The target is an S-adenosyl methyltransferase from the Terrabacteria group, possibly a single domain of it. The binding site is an exposed strand edge with a helix and loops alongside, and the binder is a 90-residue miniprotein. No experiments inform this account: structures and binding outcomes alike are computed predictions.

Target sequence: MGQHHDTHSTNLLADAVLPRRFVLHRVEDVSGSSGTGLVAYGVQWFDGTAVLHWNHAIRSTAIYASITELEAIHGHEGRTRVVFTDPEN

Starting binder: SEENTIPELSEGVKNMYIVIEHENGSKTYIIFDVPPPTPEFPDLHPSDYKGAILKLIYEDIDGNIWQLEYKIDKKGKLKKLDTKLLKKKQ

Co-folded model of the target and the binder:
Amino acid sequence: MGQHHDTHSTNLLADAVLPRRFVLHRVEDVSGSSGTGLVAYGVQWFDGTAVLHWNHAIRSTAIYASITELEAIHGHEGRTRVVFTDPEN
Amino acid sequence: SEENTIPELSEGVKNMYIVIEHENGSKTYIIFDVPPPTPEFPDLHPSDYKGAILKLIYEDIDGNIWQLEYKIDKKGKLKKLDTKLLKKKQ
């Protein structure tokens, strides 16, 4: 809901590779973990770095080199999936 | 997991984080809002990290910084490799 009063700032966003928010969605419980649904929230940065914050009783934040690596670690043959909520750049 | 415990954590740590060093050279960092009394949460499930090196860096109640080092074997078990004092408070 912002108004653009500053013509200088509009060009900065045109060239940006914006971070993209995502969620980690678990369609079924894997290996006795305590949850299904939205189990974590994340952000992918301009260089592919992914940051994931787990929605568990003991909160932790994990940092991965890429979404590809994160999916290889946690994907469990598709039963846990990365779902972006922001558009592609 | 329950079969993988790190007894040093139950003695009261002020700060901690984990570095997973994967076989391909990449790293995963895990940071906790509050250090757990024992590692019983899904994001420390070592079967996801088979073959990697796990380094746990923590500050004890006296302010010393330690590094615990483990190999995660092909069955997902933590095999202790080393304990190292990184920094003495005094």

Initially, the binder's second strand and the residue following it pair with the target's edge, with Y29, I31 and D33 making backbone hydrogen bonds to target I63, T61 and R59. Each variant is built on the best design so far, the incumbent, and compared with it. Residues belong to the binder unless marked as the target's.

## Variant 1

H22R+T28L+D48F changes first-strand H22 and loop residue D48, both against target I73, and second-strand T28, against target Y64. D48 also hydrogen-bonds to target H74. Predicted binding is reduced, and no reliable pose emerges. Larger side chains may crowd the target helix, though no single mutation can be blamed.

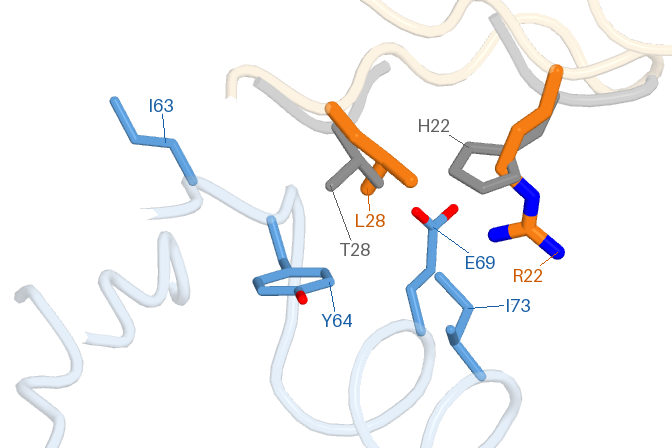
T28L and H22R near target Y64, E69 and I73, with old side chains gray, new ones orange and target residues blue. Throughout, dashed lines are the polar contacts of just the one model drawn; the text counts only contacts that most of the models share.

## Variant 2

K27L+D33N alters a second-strand lysine that grazes target I63 and A65, and the aspartate paired with target R59. Predicted binding is essentially unchanged, so the incumbent stays. L27 remains peripheral, and N33 keeps the backbone bond and packing, suggesting that the charge is dispensable. Elsewhere, H45 gains hydrogen bonds to target S33 and S34, while P36 leaves target I58.

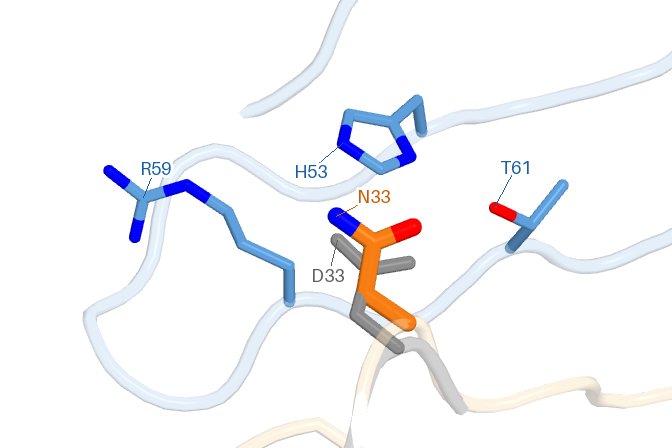
D33N beside target R59 and T61.

## Variant 3

In T28F+D33H+F41D, the original T28 rests on target Y64, D33 pairs with target R59, and loop residue F41 has no consistent contact. The combination is predicted to be harmful, and its placement is uncertain. As in variant 1, bulk at position 28 is a plausible but unisolated cause.

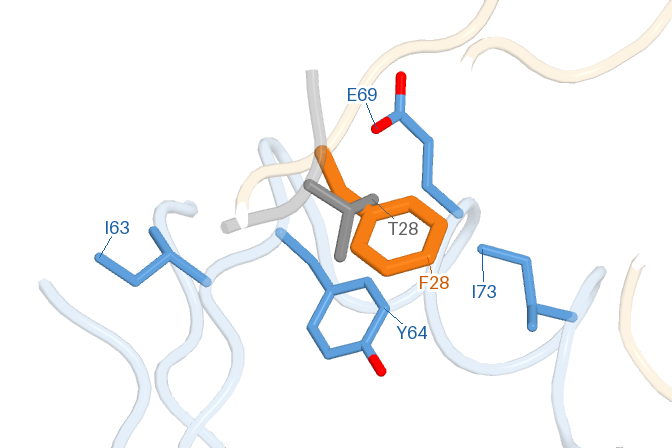
T28F near target I63, Y64, E69 and I73.

## Variant 4

K27F+I30K replaces second-strand residues with only glancing contacts: K27 with target I63 and A65, and I30 with target S60, T61 and A62. The predicted effect is negative, with no dependable pose. A charge at position 30 may be poorly accommodated beside the paired strands, but F27 could also contribute.

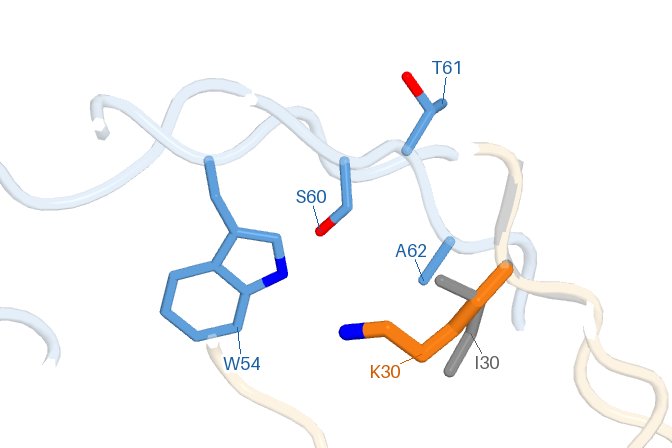
I30K near target W54, S60, T61 and A62.

## Variant 5

I31A+Y49F trims the strand residue paired with target T61 and removes the hydroxyl from a loop tyrosine lying on target I73 and H74. The pair is predicted to be harmless, but does not displace the incumbent. A31 keeps the backbone bond, which needs no particular side chain, and F49 still meets target I73. Contacts with target H74 and I58 fade at little apparent cost.

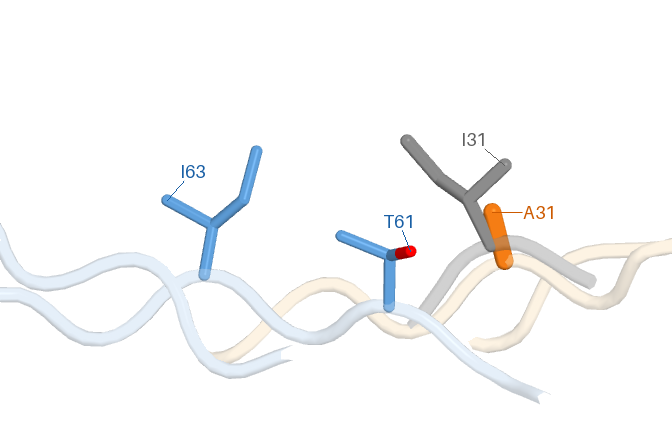
I31A beside target T61 and I63.

## Variant 6

E3I+P39G+A52S changes two loop residues and third-strand A52, none in consistent contact with the target. Predicted binding is improved, and all three mutations carry forward. The new residues also stay clear, but P42 and H45 gain hydrogen bonds to target S34, while H22 and D48 loosen their hold on the target helix. Glycine may let the loop settle differently, though the contacts do not identify the cause.

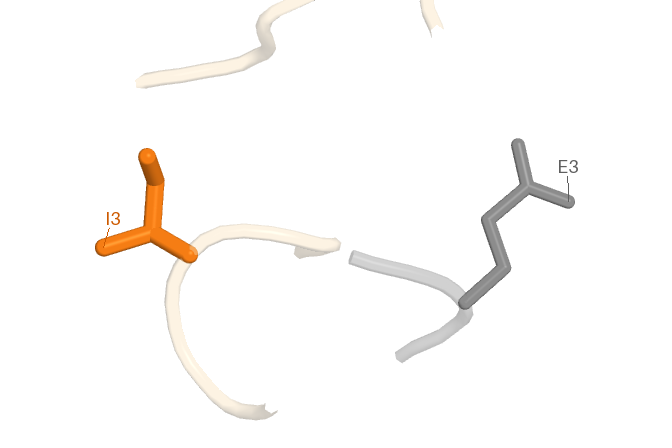
E3I, with the old binder overlaid on the new pose and no target residue near enough to draw.

## Variant 7

H22Y+P37Y replaces H22, now hydrogen-bonded to target E69, and a loop proline with no stable contact. This variant is predicted to bind much more weakly. Y22 only packs against target E69, which gains a hydrogen bond from T28, and H45 loses its bond to target S34. Y37 finds no partner. Both the lost histidine bond and a less constrained loop could contribute.

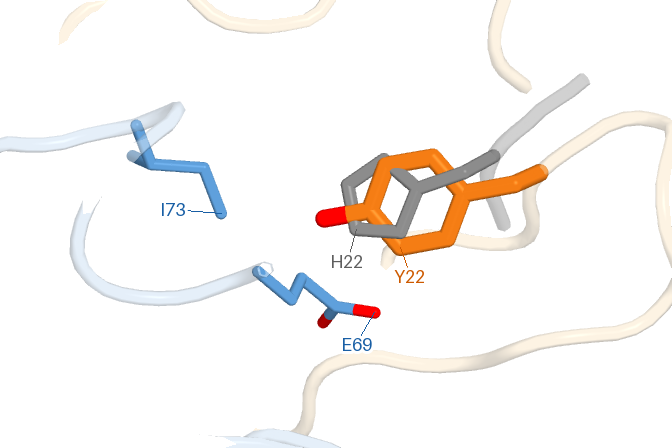
H22Y beside target E69 and I73.

## Variant 8

T28L+Y49F revisits the residues packed against target Y64 and I73, respectively. The modelled interface deteriorates. Both contacts survive and F32 reaches target I58, but S26 loses its hydrogen bond to target E69, and P42 and H45 lose theirs to target S34. Because Y49F was tolerated in variant 5, on an earlier background, the larger L28 is the likelier culprit.

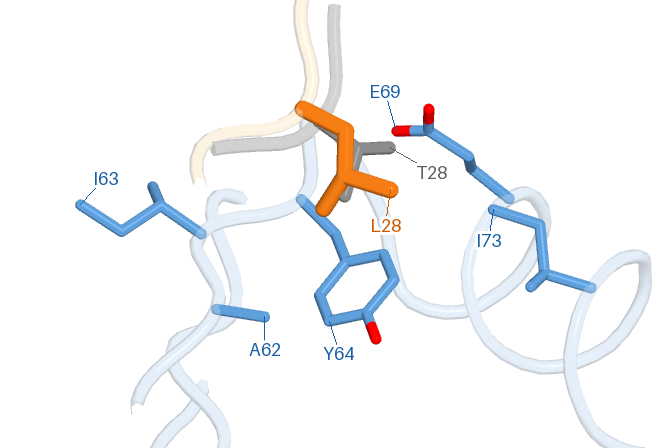
T28L near target A62, I63, Y64, E69 and I73.

## Variant 9

I30V+D43M+D48H includes loop residue D43, which at this stage forms a salt bridge with target R26, packs on target W54 and H56, and hydrogen-bonds to the latter. I30 and D48 only brush the target's strand and helix, respectively. Predicted binding is reduced. M43 keeps the packing but loses the polar interactions, and the loop's bonds to target S34 disappear. V30 stays marginal, and H48 meets target H76. Losing the carboxylate seems the likeliest cost.

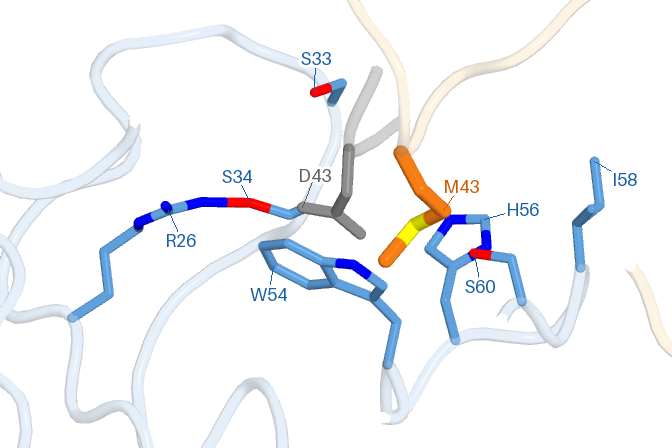
D43M among target R26, S34, W54 and H56.

## Variant 10

S26A+F32Y removes the hydroxyl bonded to target E69 and adds one to the ring packed on target S60, at opposite ends of the second strand. The predicted effect is strongly negative, and no credible pose is found. Alanine cannot supply the side-chain hydrogen bond, and tyrosine may fit poorly, but these effects cannot be separated.

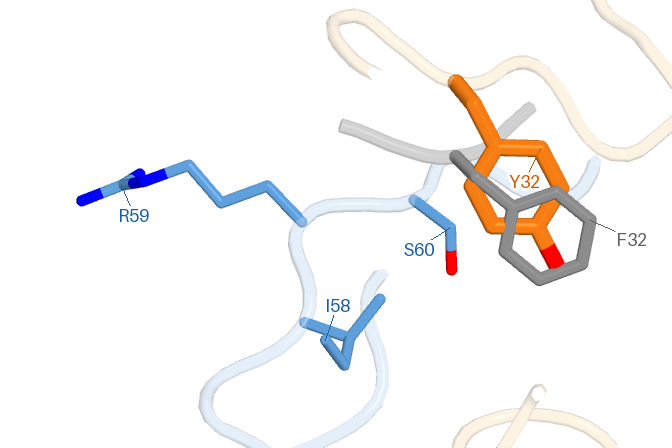
F32Y beside target I58, R59 and S60.

## Variant 11

K27P+D43S+D48G changes the salt-bridge partner of target R26, along with K27 and D48, which touch the target only lightly. Predicted binding is sharply reduced, leaving the pose unresolved. Serine lacks the charge, and proline may distort the pairing strand, so either could be responsible.

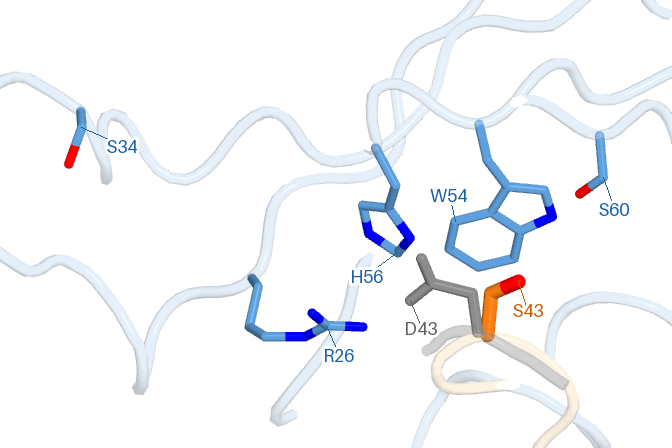
D43S near target R26, S34, W54 and H56.

## Variant 12

N24K+L54M alters the loop before the second strand and a third-strand position, neither with a lasting target contact. The pair is predicted to be helpful and joins the incumbent. K24 just reaches target E69, H22 returns to target I73, and M54 stays away from the interface. Attraction between lysine and glutamate may contribute, although no salt bridge appears and M54 may matter too.

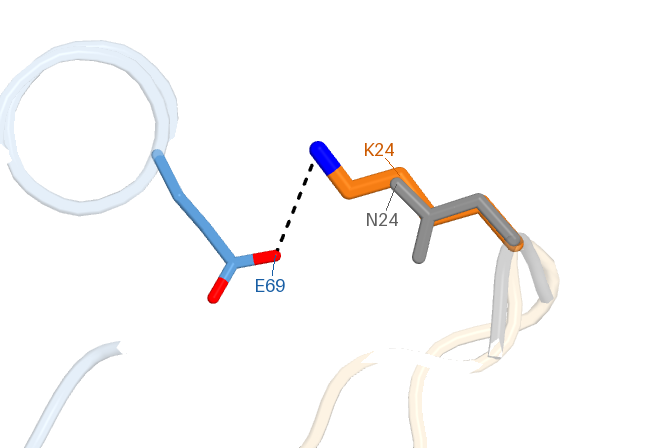
N24K near target E69.

## Variant 13

S26M+F32V+H45Y replaces the serine bonded to target E69, the ring on target S60, and a loop histidine hydrogen-bonded to target S31 and S34. The modelled interface deteriorates severely, and the binder shifts. M26 merely packs on target E69, V32 scarcely reaches the target, and Y45 moves to target S60. D48 gains polar contacts with target R26 and H74, which apparently cannot offset the lost hydrogen bonds and ring packing.

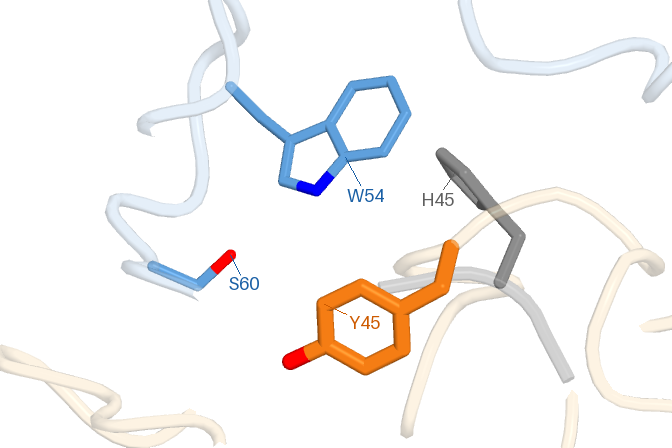
H45Y near target W54 and S60, with the old binder overlaid on the new pose.

## Variant 14

S26T+I65T changes the same hydrogen-bond donor to target E69, plus a fourth-strand residue outside the interface. The variant is predicted to bind more tightly and becomes the incumbent. T26 keeps the bond and adds packing on target A65, while D48 loses a hydrogen bond to target H76. Threonine probably suits this spot by combining a hydroxyl with a methyl group, though an indirect contribution from T65 remains possible.

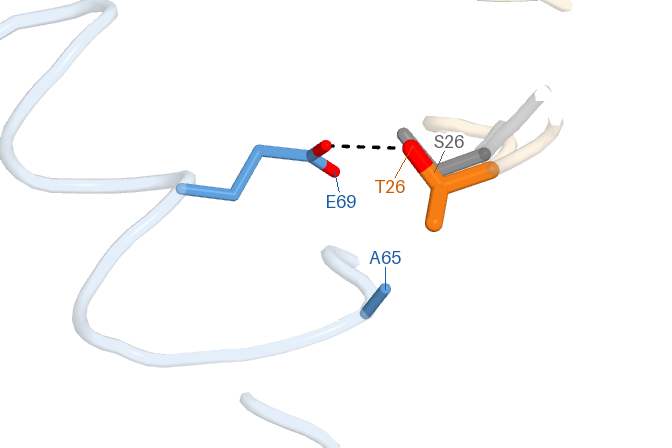
S26T beside target A65 and E69.

## Variant 15

V34N+D48S changes loop residues that skim the target, V34 at target I58 and D48 at target I73, H74 and H76. The predicted effect is positive, and both are kept. The new side chains remain peripheral, but F32 adds packing on target I58 and D43 gains a backbone bond to target G32. P42 trades its hydrogen bond to target S34 for packing, and H22 leaves target I73. The benefit may come from better seating of the loop.

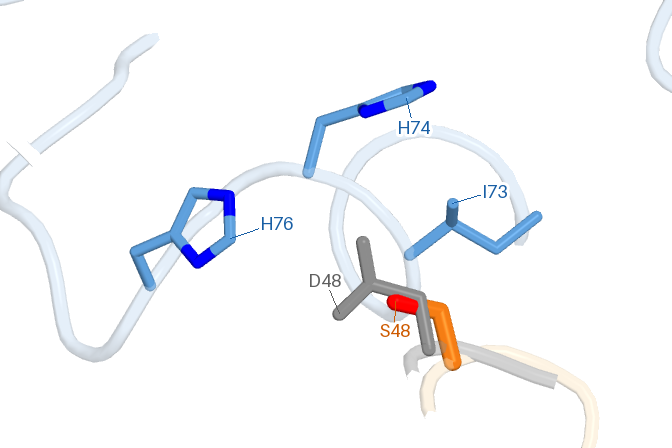
D48S near target I73, H74 and H76.

## Variant 16

I31N+D43G changes the residue paired with target T61 and the aspartate that now engages target R26, G32, S33, S34 and W54. Predicted binding is greatly reduced. N31 keeps its backbone bond, but G43 makes only faint contacts, and neighbouring P42 and H45 lose contacts with the target loop. Since position 31 tolerated alanine, removal of the aspartate is the stronger suspect.

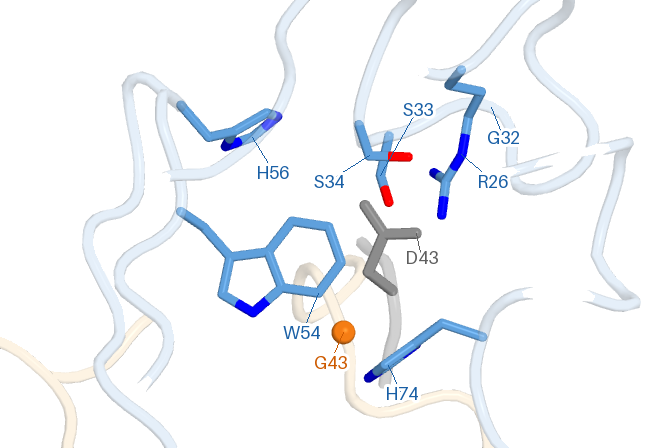
D43G near target R26, G32, S33, S34 and W54.

## Variant 17

F32L+Y49H replaces the ring spanning target I58 and S60 and the tyrosine on target I73. The pair is predicted to be very harmful, and the pose moves. H49 still meets target I73, but L32 loses target I58, and the salt bridge between D43 and target R26 breaks. The larger aromatic residues may help hold the binder in position, though neither is tested alone here.

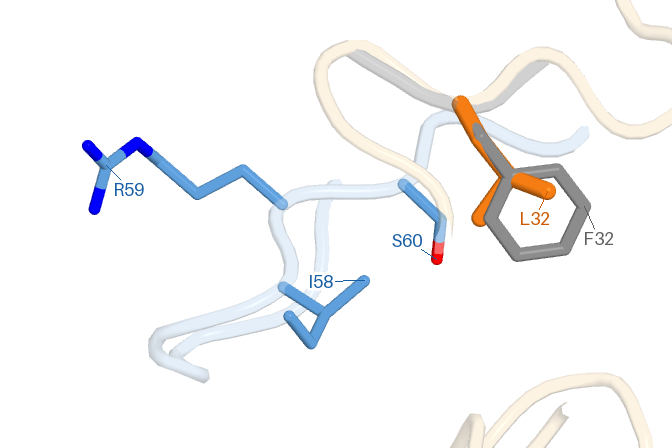
F32L beside target I58, R59 and S60.

## Overall result

The best design is variant 15, which carries E3I+N24K+S26T+V34N+P39G+D48S+A52S+L54M+I65T. It is predicted to bind far better than the start, and its interface is modelled with confidence.

Final binder: SEINTIPELSEGVKNMYIVIEHEKGTKTYIIFDNPPPTGEFPDLHPSSYKGSIMKLIYEDIDGNTWQLEYKIDKKGKLKKLDTKLLKKKQ

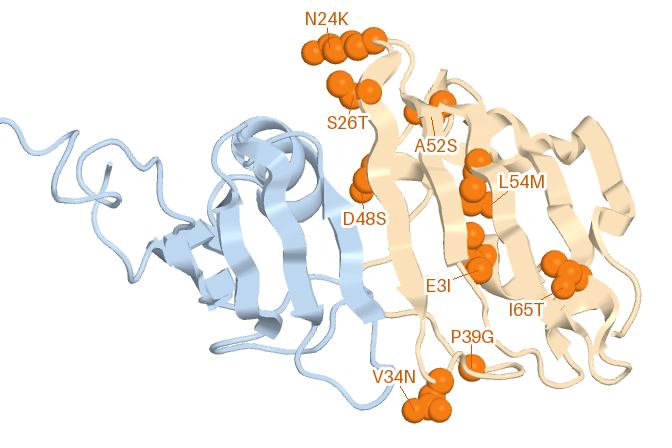
The final complex, with the target pale blue, the binder pale orange and side chains that differ from the start as orange spheres.

## What the target wants

The predictions favor an intact strand pairing, with binder positions 29, 31 and 33 bonded to target I63, T61 and R59. These backbone contacts allow some side-chain freedom, including alanine at 31 and asparagine at 33.

Around that core, the models favor a small hydroxyl residue at 26, preferably threonine, for target E69 and A65, and a compact threonine at 28 against target Y64. They also favor histidine at 22 near target E69, phenylalanine at 32 across target I58 and S60, and tyrosine or possibly phenylalanine at 49 on target I73. In the loop, they favor aspartate at 43 for target R26 and S34, flanked by P42 and H45. Position 48 can be small and neutral.

Changes to avoid are bulk at 28, proline at 27, loss of the hydroxyl at 26 or the charge at 43, and replacement of F32. Each was tried only alongside other mutations, so these preferences are inferences from predicted binding.